# An antibody Fv against Ycf35

The target is the Ycf35 protein from Cyanophyceae.

Target sequence: MSHFTTVRLELKNRAVLKATLEQLGFTVALDAAVRGYKGETTRADLVVRRPGGYDIGFRRVGDHLEMVADFWGVGSSAERLLAPIRQRYARNVLIETAAAQGFTVESEQVGEAGEVRVVIARWA

Starting Fv, numbered sequentially along each chain (H: heavy, L: light): VH: EVQLLESGGGLVQPGGSLRLSCAASGITFEDYDWLYWVRQAPGKGLEWIGSIVDDGGSTTYYADSAKGRFTISRDNSKNTLYLQMNSLRAEDTAVYYCARLEVEDYEEYWLWGQGTLVTVSS VL: DIQMTQSPSSLSASVGDRVTITCQASESIDGYDLAWYQQKPGKAPKLLIYRNSNLASGVPSRFSGSGSGTDFTLTISSLQPEDFATYYCQQYHAFTASPLTFGGGTKVEIK

Structure prediction before any mutation:
């Protein structure tokens, strides 16, 4: 029986997710095996490598992404892992969307509840 | 049996250089292995010096005390981790350890070498 | 960077005593693993506890780790003569695996 568990994500943009993981300082392999219990592996589009194994994978399934890992081996829950990822991802989506529309980022703030505010400016 | 063995320590004058080696046996260094240098000055605590992981190229991390003077490298074909130390100072006198996290099933083990002594003295 | 403040810096105790050593992180260590080490003079550190509370292989059951957030404790339930050593806590980021941050150490002396 596989020790891998999958978690459906509300995050949809793989390129933004890759950038998010790298900005958080994670080592990311592309199109690679996720290492699990006793040599078990599964495939993912993005793989966060960890010392000694128990990697964390992200892959497209239909029109959404999912996270795949053996969370017992990782030693953390999906919710704890996703919290900083979701925060940075949201910032990155906002910035990417603003840049595509000709805006630039002028300031950024993080509120007491962890919400992120980005002030943008537009060229005429 | 998995073992790490440091070598290359010795007496060196201030401003000098040394290269330390850490050879592994019973394992093979591969991409995505994290390797660490940690030192301990006489009568003092443990101090992380830096880390290296290969990920298609090498990514290195350094403590402030090491930045600009020390360089971590590895040669996976020789199963060896290196620490190049330049511009050595008296406060760099320490036992230098290499370390690696081992994970087997759901158990963790930090593998440490025996250490090599570096003495910086005028 | 996260700092680990370990206390006490030294203590004296008798064989059979319960010994408690604490580490306090400067901020919550969510996403970090915490370990405890024993070190005897002239030897490399020996792992006692990993991931806060798991006993490493071959370590006597009189050792235990507990705590969460910023406050962590190593307990020796009944001190033995071979427990005369210096103890360190260590944390590392669960993903970047760097930096490694050590507490300042606690020297345990037998009266």
């Amino acid at each position: 029986m596989s020790h891998f568990t999958t978690v459906r994500l509300e995050l949809k943009n793989r390129a933004v997710l890759k950038a998010t993981l790298e900005q958080l300082g994670f080592t990311v392999a592309l199109d690679a095996a996720v290492r699990g219990y006793k040599g078990e592996t599964t495939r993912a589009d993005l793989v966060v490598r960890r010392p000694g194994g128990y990697d964390i994978g992200f892959r497209r399934v239909g029109d959404h992404l999912e996270m795949v890992a053996d969370f017992w081996g990782v030693g953390s829950s999906a919710e704890r892992l996703l919290a900083p990822i979701r925060q940075r991802y949201a910032r990155n989506v906002l910035i990417e969307t603003a840049a595509a529309q000709g805006f630039t980022v002028e300031s950024e703030q993080v509120g007491e509840a962890g919400e992120v505010r980005v002030v943008i400016a537009r060229w005429a | 049996e998995v073992q790490l063995l440091e070598s290359g320590g010795g007496l060196v004058q201030p401003g000098g250089s040394l290269r330390l080696s850490c050879a592994a046996s019973g394992i093979t260094f591969e991409d995505y292995d994290w390797l660490y240098w940690v030192r301990q000055a006489p009568g003092k605590g443990l101090e992380w010096i830096g880390s290296i992981v290969d990920d298609g190229g090498s990514t290195t991390y350094y403590a402030d005390s090491a930045k600009g003077r020390f360089t971590i490298s590895r040669d996976n074909s020789k199963n060896t981790l290196y620490l190049q130390m330049n511009s050595l100072r008296a406060e760099d006198t320490a036992v230098y350890y290499c370390a690696r996290l081992e994970v087997e099933d759901y158990e963790e083990y930090w593998l440490w070498g025996q250490g090599t002594l570096v003495t910086v003295s005028s | 960077d996260i700092q680990m403040t370990q206390s006490p810096s030294s203590l004296s105790a008798s064989v059979g005593d319960r010994v408690t050593i604490t580490c306090q992180a400067s901020e919550s260590i969510d996403g970090y693993d915490l370990a405890w080490y024993q070190q005897k003079p002239g030897k490399a550190p020996k792992l006692l506890i990993y991931r806060n509370s798991n006993l490493a292989s071959g370590v006597p059951s009189r050792f235990s780790g507990s705590g969460s957030g910023t406050d962590f404790t190593l307990t020796i339930s009944s001190l033995q003569p071979e427990d005369f050593a210096t103890y360190y806590c260590q944390q590392y980021h669960a993903f970047t695996a760097s930096p490694l941050t050590f507490g300042g150490g606690t020297k345990v002396e037998i009266k």

All structures and binding outcomes here are computer predictions, not measurements.

## 1. L:Gly31→Phe

With L:Gly31→Phe, in CDR-L1, the modelled interaction got weaker. The glycine had only grazed target Arg80, and the mutant could not be placed reliably on the target. A bulky ring may have crowded this spot, or the loop may have needed glycine's flexibility. The starting sequence remained the working design.

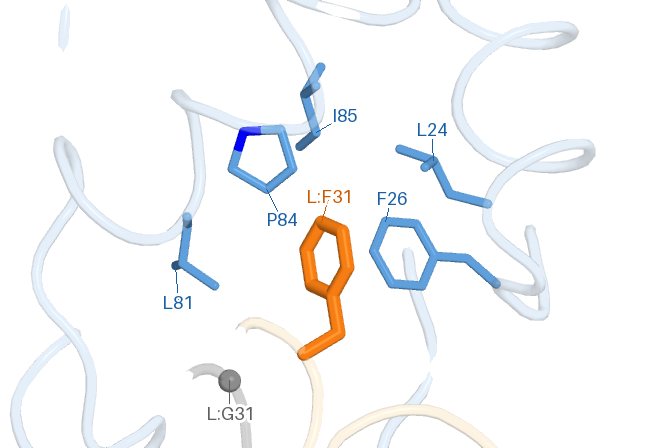
L:Gly31→Phe with target Leu24, Phe26, Leu81, Pro84 and Ile85, showing the old side chain in gray, the new one in orange and the target in blue. Throughout, dashed lines are the polar contacts of just the one model drawn; the discussion ignores those that don't recur across predictions.

## 2. H:Tyr32→Glu/H:Asp105→Tyr/H:Tyr106→Ala

The candidate H:Tyr32→Glu/H:Asp105→Tyr/H:Tyr106→Ala was predicted to bind far more weakly and was dropped. In CDR-H1, H:Tyr32 had rested against target Thr27, Ala29 and Arg49. In CDR-H3, H:Asp105 had touched target Tyr37 and Lys38, with a backbone hydrogen bond to Tyr54. H:Tyr106 had hydrogen-bonded to target His3 and Asp70 while nestling among Tyr37, Tyr54, Trp72 and Gly73.

No dependable binding mode emerged. Losing both tyrosine rings plausibly removed much of the packing surface, though no single mutation could be blamed.

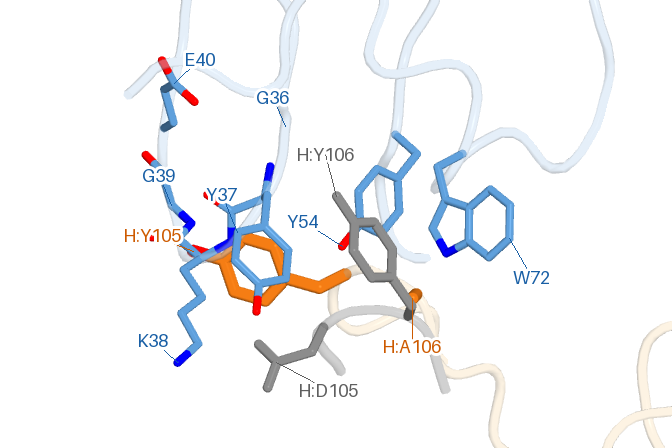
H:Asp105→Tyr/H:Tyr106→Ala overlaid on the working design's pose, with target Tyr37, Lys38, Tyr54 and Trp72.

## 3. H:Asp105→Pro/H:Tyr106→His/L:Gly31→Phe

Predicted binding was much weaker for H:Asp105→Pro/H:Tyr106→His/L:Gly31→Phe, which was discarded. Its position on the target was uncertain. Proline restricts the backbone and could have disturbed the hydrogen bond from H:105 to target Tyr54, while histidine lacks tyrosine's reach toward target His3 and Asp70. The light-chain mutation had already been unfavorable alone, so the causes could not be separated.

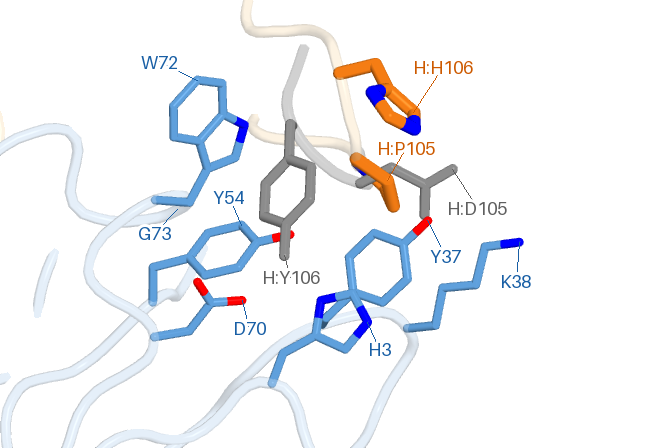
H:Asp105→Pro/H:Tyr106→His superimposed on the working design's pose, with target His3, Tyr37, Tyr54, Asp70 and Trp72.

## 4. L:Ala94→Gly

The CDR-L3 mutation L:Ala94→Gly left predicted binding about the same. Glycine kept the backbone hydrogen bond to target Arg50, suggesting that alanine's methyl group contributed little. L:Asp30 gained a hydrogen bond to target Ser76 without evident benefit, and the working design was unchanged.

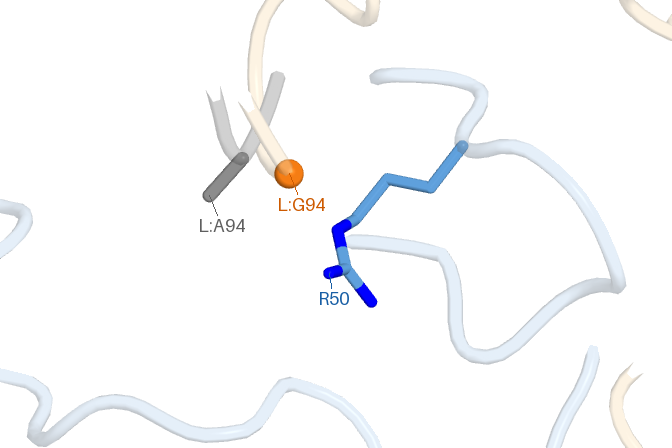
L:Ala94→Gly with target Arg50.

## 5. L:Asp30→Glu

L:Asp30→Glu, in CDR-L1, was predicted to impair binding severely and was not kept. The aspartate had lain against target Arg80 and formed a salt bridge with it. Glutamate carries the same charge on a side chain one methylene longer, yet the model found no convincing arrangement for the complex. The site probably depended on the carboxylate's exact placement as well as its charge.

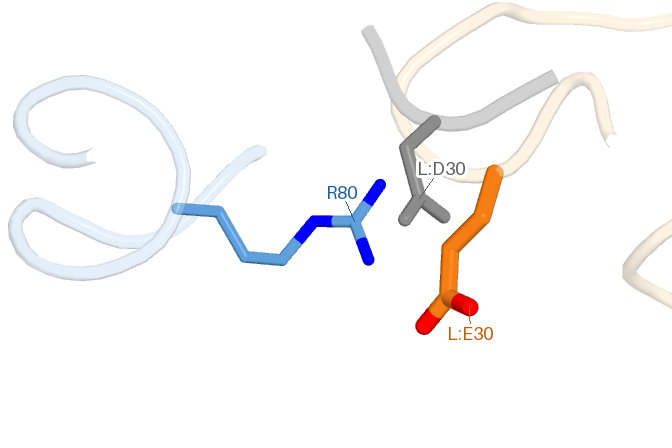
L:Asp30→Glu laid onto the working design's pose, with target Arg80.

## 6. H:Leu101→Val

The candidate carrying H:Leu101→Val, in CDR-H3, was expected to be a weaker binder, so leucine stayed. Leucine had made a nonpolar contact with the ring of target Pro51, and the mutant's placement was unreliable. Valine is shorter and branches closer to the backbone, which may have spoiled that fit.

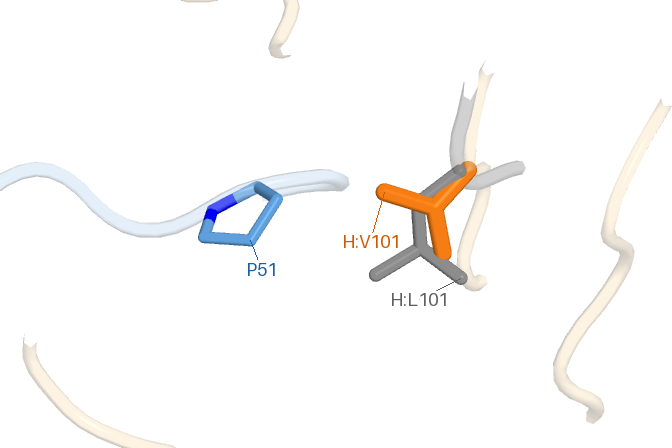
H:Leu101→Val with target Pro51.

## 7. H:Asp105→His/H:Tyr106→Arg/L:Asp30→Glu

With H:Asp105→His/H:Tyr106→Arg/L:Asp30→Glu, the modelled interaction got far weaker, and the candidate was set aside. It removed the acid beside target Lys38, the ring among the target's aromatic residues and the short salt-bridge partner of target Arg80. No trustworthy complex resulted. Since L:Asp30→Glu alone had caused a large loss, this revealed little about the heavy-chain mutations.

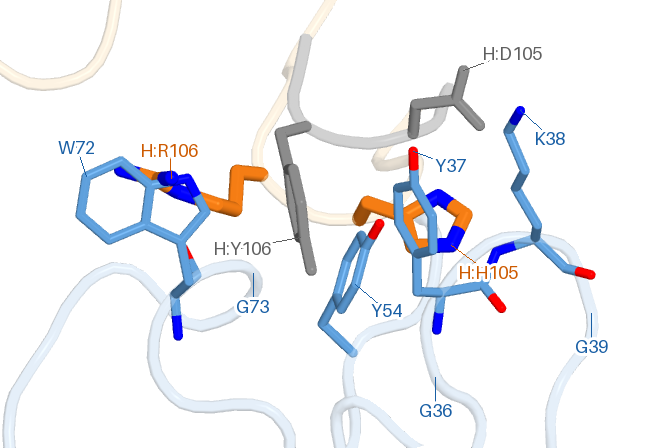
H:Asp105→His/H:Tyr106→Arg overlaid on the working design's pose, with target Tyr37, Lys38, Tyr54 and Trp72.

## 8. H:Leu101→Ile

Predicted binding was weaker with H:Leu101→Ile, which was not adopted. The model could not position this mutant with confidence. Isoleucine matches leucine in size but, like valine, branches at the β-carbon. Together, these mutations suggested that leucine's shape mattered, either against target Pro51 or in supporting the loop.

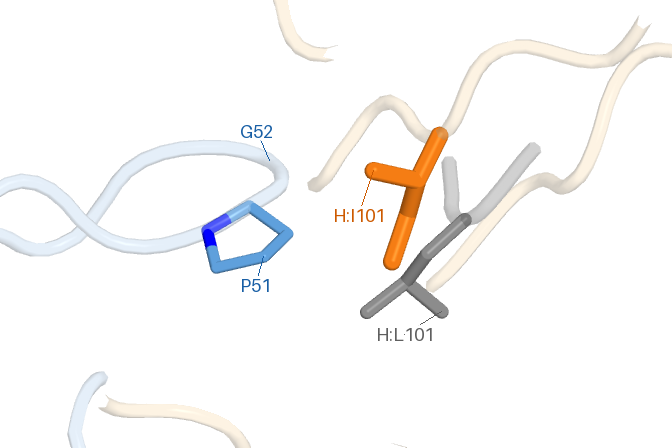
H:Leu101→Ile with target Pro51 and Gly52.

## 9. H:Tyr106→Arg

On its own, H:Tyr106→Arg was predicted to bind much more weakly, and tyrosine was retained. Arginine might in principle have paired with target Asp70, but no well-defined complex formed. A flexible, charged chain was probably a poor substitute for a flat ring that fitted among target Tyr37, Tyr54 and Trp72 while hydrogen-bonding to His3 and Asp70.

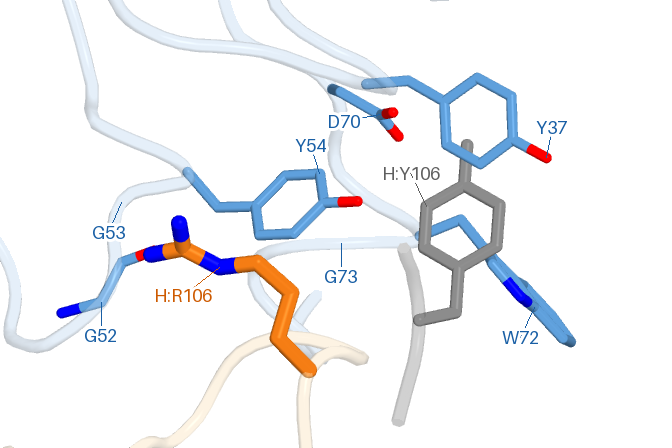
H:Tyr106→Arg superimposed on the working design's pose, with target Tyr37, Tyr54, Asp70, Trp72 and Gly73.

## 10. H:Val103→Tyr/H:Asp105→Gly/L:Ala94→Gly

The combination H:Val103→Tyr/H:Asp105→Gly/L:Ala94→Gly was predicted to bind more tightly and became the working design. In CDR-H3, H:Tyr103 met target Gly52 and Tyr54 as valine had, perhaps covering them better with its broad ring. H:Gly105 gave up the contacts with target Tyr37 and Lys38 but kept the backbone hydrogen bond to Tyr54.

L:Gly94 now only brushed target Arg50. Elsewhere, L:Tyr32 gained a contact with target Ser76, and L:Phe95 lost one with Ile56. Because L:Ala94→Gly had been neutral alone, the heavy-chain pair was the likelier source of the gain, although neither member was tested separately.

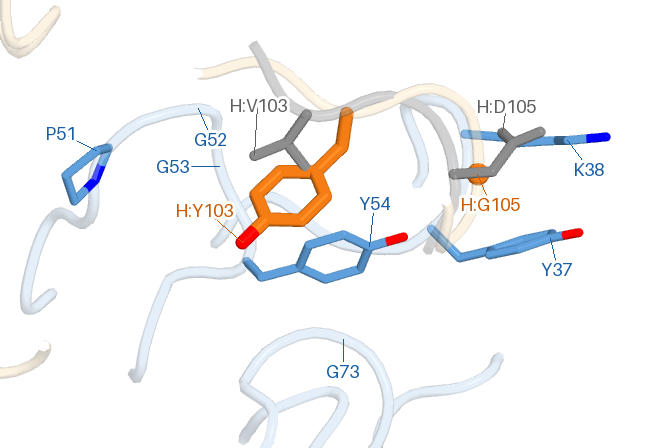
H:Val103→Tyr/H:Asp105→Gly with target Tyr37, Lys38, Gly52 and Tyr54.

## 11. H:Gly105→Asp/H:Tyr106→Arg/L:Arg51→Asn

H:Gly105→Asp/H:Tyr106→Arg/L:Arg51→Asn was expected to be a far weaker binder than the new working design and went no further. In CDR-L2, L:Arg51 had hydrogen-bonded to the backbone of target Trp72 and Gly73, despite lying near the like charge of target Arg50. Asparagine would ease that repulsion but might not reach the backbone. The complex was too uncertain to tell, and replacing H:Tyr106 could have explained the loss regardless of this mutation or the restored aspartate.

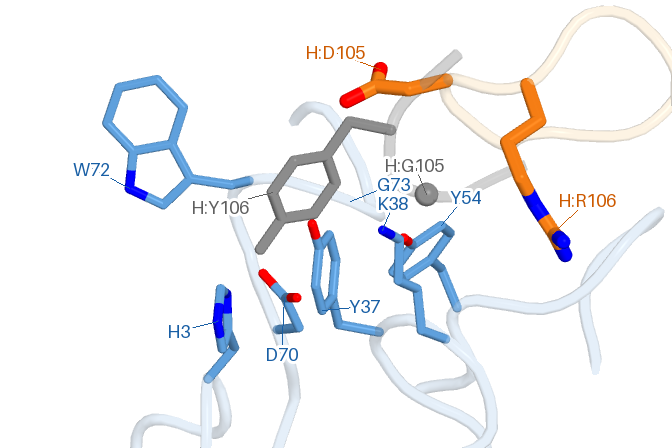
H:Gly105→Asp/H:Tyr106→Arg laid onto the working design's pose, with target His3, Tyr37, Lys38, Tyr54, Asp70 and Trp72.

## 12. L:Phe95→Trp

The modelled interaction was essentially unchanged by L:Phe95→Trp, in CDR-L3. Tryptophan sat against target Phe26 and Leu81 just as phenylalanine had, while L:Ala97 lost its contact with target Pro51. This hydrophobic patch apparently accepted a larger ring without rewarding it, and phenylalanine stayed.

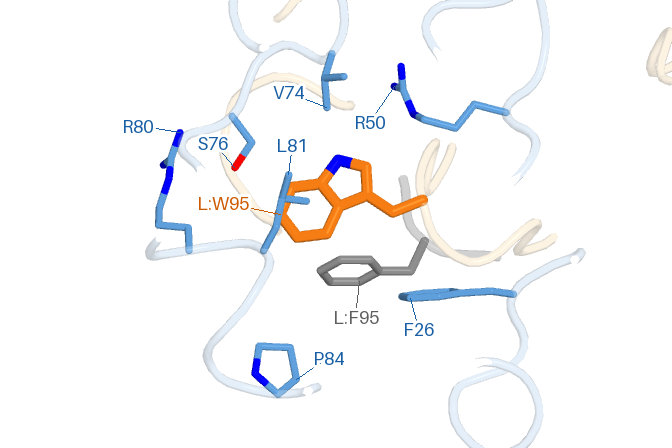
L:Phe95→Trp with target Phe26, Arg50, Val74, Arg80 and Leu81.

## 13. H:Trp34→Met/H:Tyr103→His/L:Arg51→Asn

Together, H:Trp34→Met/H:Tyr103→His/L:Arg51→Asn were predicted to impair binding greatly, and none was carried forward. In CDR-H1, H:Trp34 had spanned target Thr27, Arg49, Arg50 and Pro51, a surface that slender methionine would probably cover poorly. Histidine offered target Gly52 and Tyr54 a smaller ring, and asparagine put the backbone hydrogen bonds of L:Arg51 at risk. The mutant had no reliable placement, and the effects could not be disentangled.

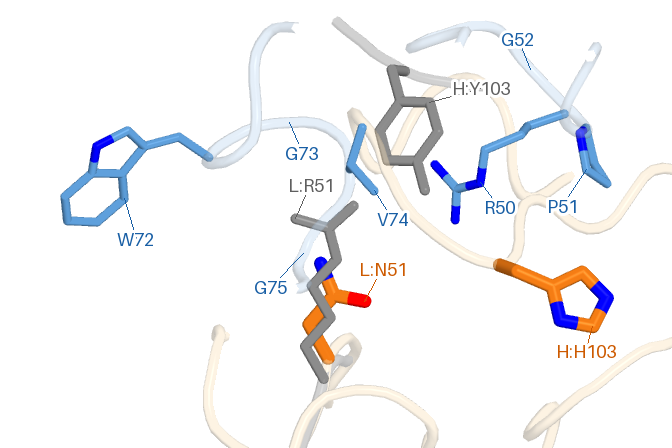
H:Tyr103→His/L:Arg51→Asn overlaid on the working design's pose, with target Arg50, Gly52, Trp72 and Gly73.

## 14. H:Tyr106→Arg

When H:Tyr106→Arg was made in the updated working design, predicted binding was again far weaker, and the mutation was rejected. Tyrosine had kept the same ring contacts and hydrogen bonds, and without it the Fv again found no clear position. The new neighbors H:Tyr103 and H:Gly105 evidently could not compensate.

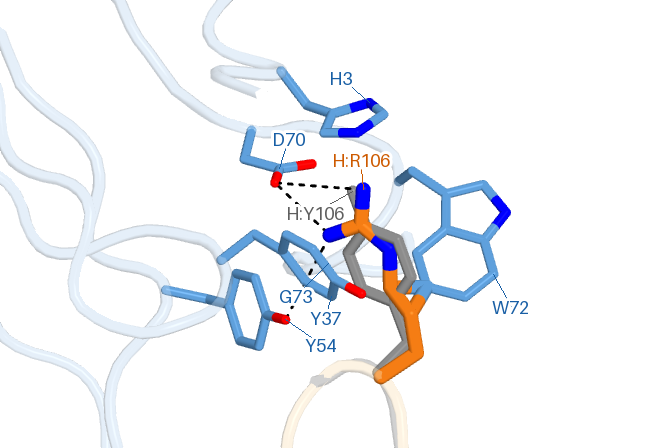
H:Tyr106→Arg with target His3, Tyr37, Tyr54, Asp70, Trp72 and Gly73.

## 15. L:Pro99→Arg

L:Pro99→Arg, in CDR-L3, was predicted to improve binding and entered the working design. Neither residue made a persistent contact with the target, so direct contacts did not explain the gain. Removing proline's backbone constraint may have let the loop settle differently, but this was conjecture.

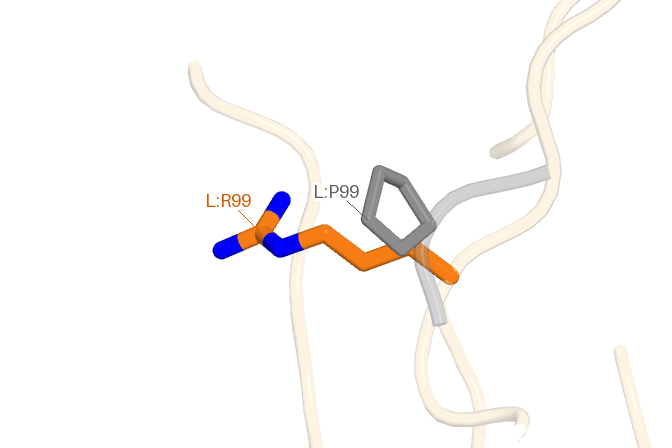
L:Pro99→Arg, with no target residue near enough to be drawn.

## The resulting design

The best design carried H:Val103→Tyr/H:Asp105→Gly/L:Ala94→Gly/L:Pro99→Arg. It was predicted to bind far more tightly than the starting Fv, with moderate confidence in the modelled interface.

Final sequence: VH: EVQLLESGGGLVQPGGSLRLSCAASGITFEDYDWLYWVRQAPGKGLEWIGSIVDDGGSTTYYADSAKGRFTISRDNSKNTLYLQMNSLRAEDTAVYYCARLEYEGYEEYWLWGQGTLVTVSS VL: DIQMTQSPSSLSASVGDRVTITCQASESIDGYDLAWYQQKPGKAPKLLIYRNSNLASGVPSRFSGSGSGTDFTLTISSLQPEDFATYYCQQYHGFTASRLTFGGGTKVEIK

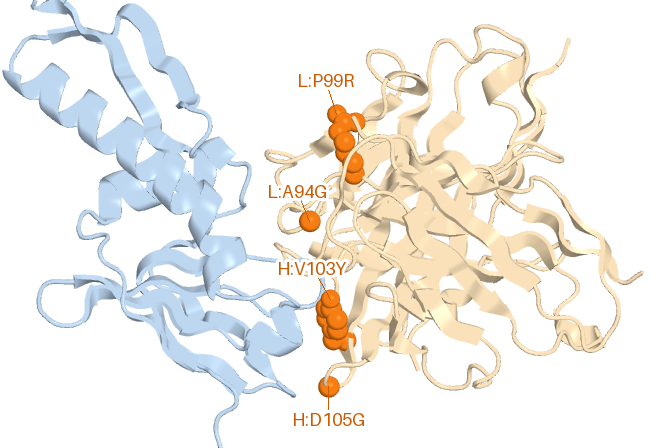
The final complex, with the target in pale blue, the binder in pale orange and the side chains that differ from the start as orange spheres.

## What Ycf35 wants from a binder

The predictions most clearly favored tyrosine at H:106, with its ring among target Tyr37, Tyr54 and Trp72 and hydrogen bonds to His3 and Asp70. They also favored a short acid at L:30 for target Arg80 and leucine at H:101 for target Pro51. Either phenylalanine or tryptophan at L:95 suited target Phe26 and Leu81.

Tyrosine at H:103 and glycine at H:105 were favored along the target's Gly52–Tyr54 loop, though only as part of a combination. Arginine at L:99 helped without a steady target contact. The aromatic rings of H:Tyr32 and H:Trp34 and the hydrogen bonds from L:Arg51 to the target backbone appeared worth preserving, but these residues were never mutated alone.

The predictions argued against replacing H:Tyr106, lengthening the acid at L:30, putting β-branched side chains at H:101 or placing a bulky ring at L:31. At this modelled interface, matching a residue's charge or hydrophobicity was often not enough without also matching its length and shape.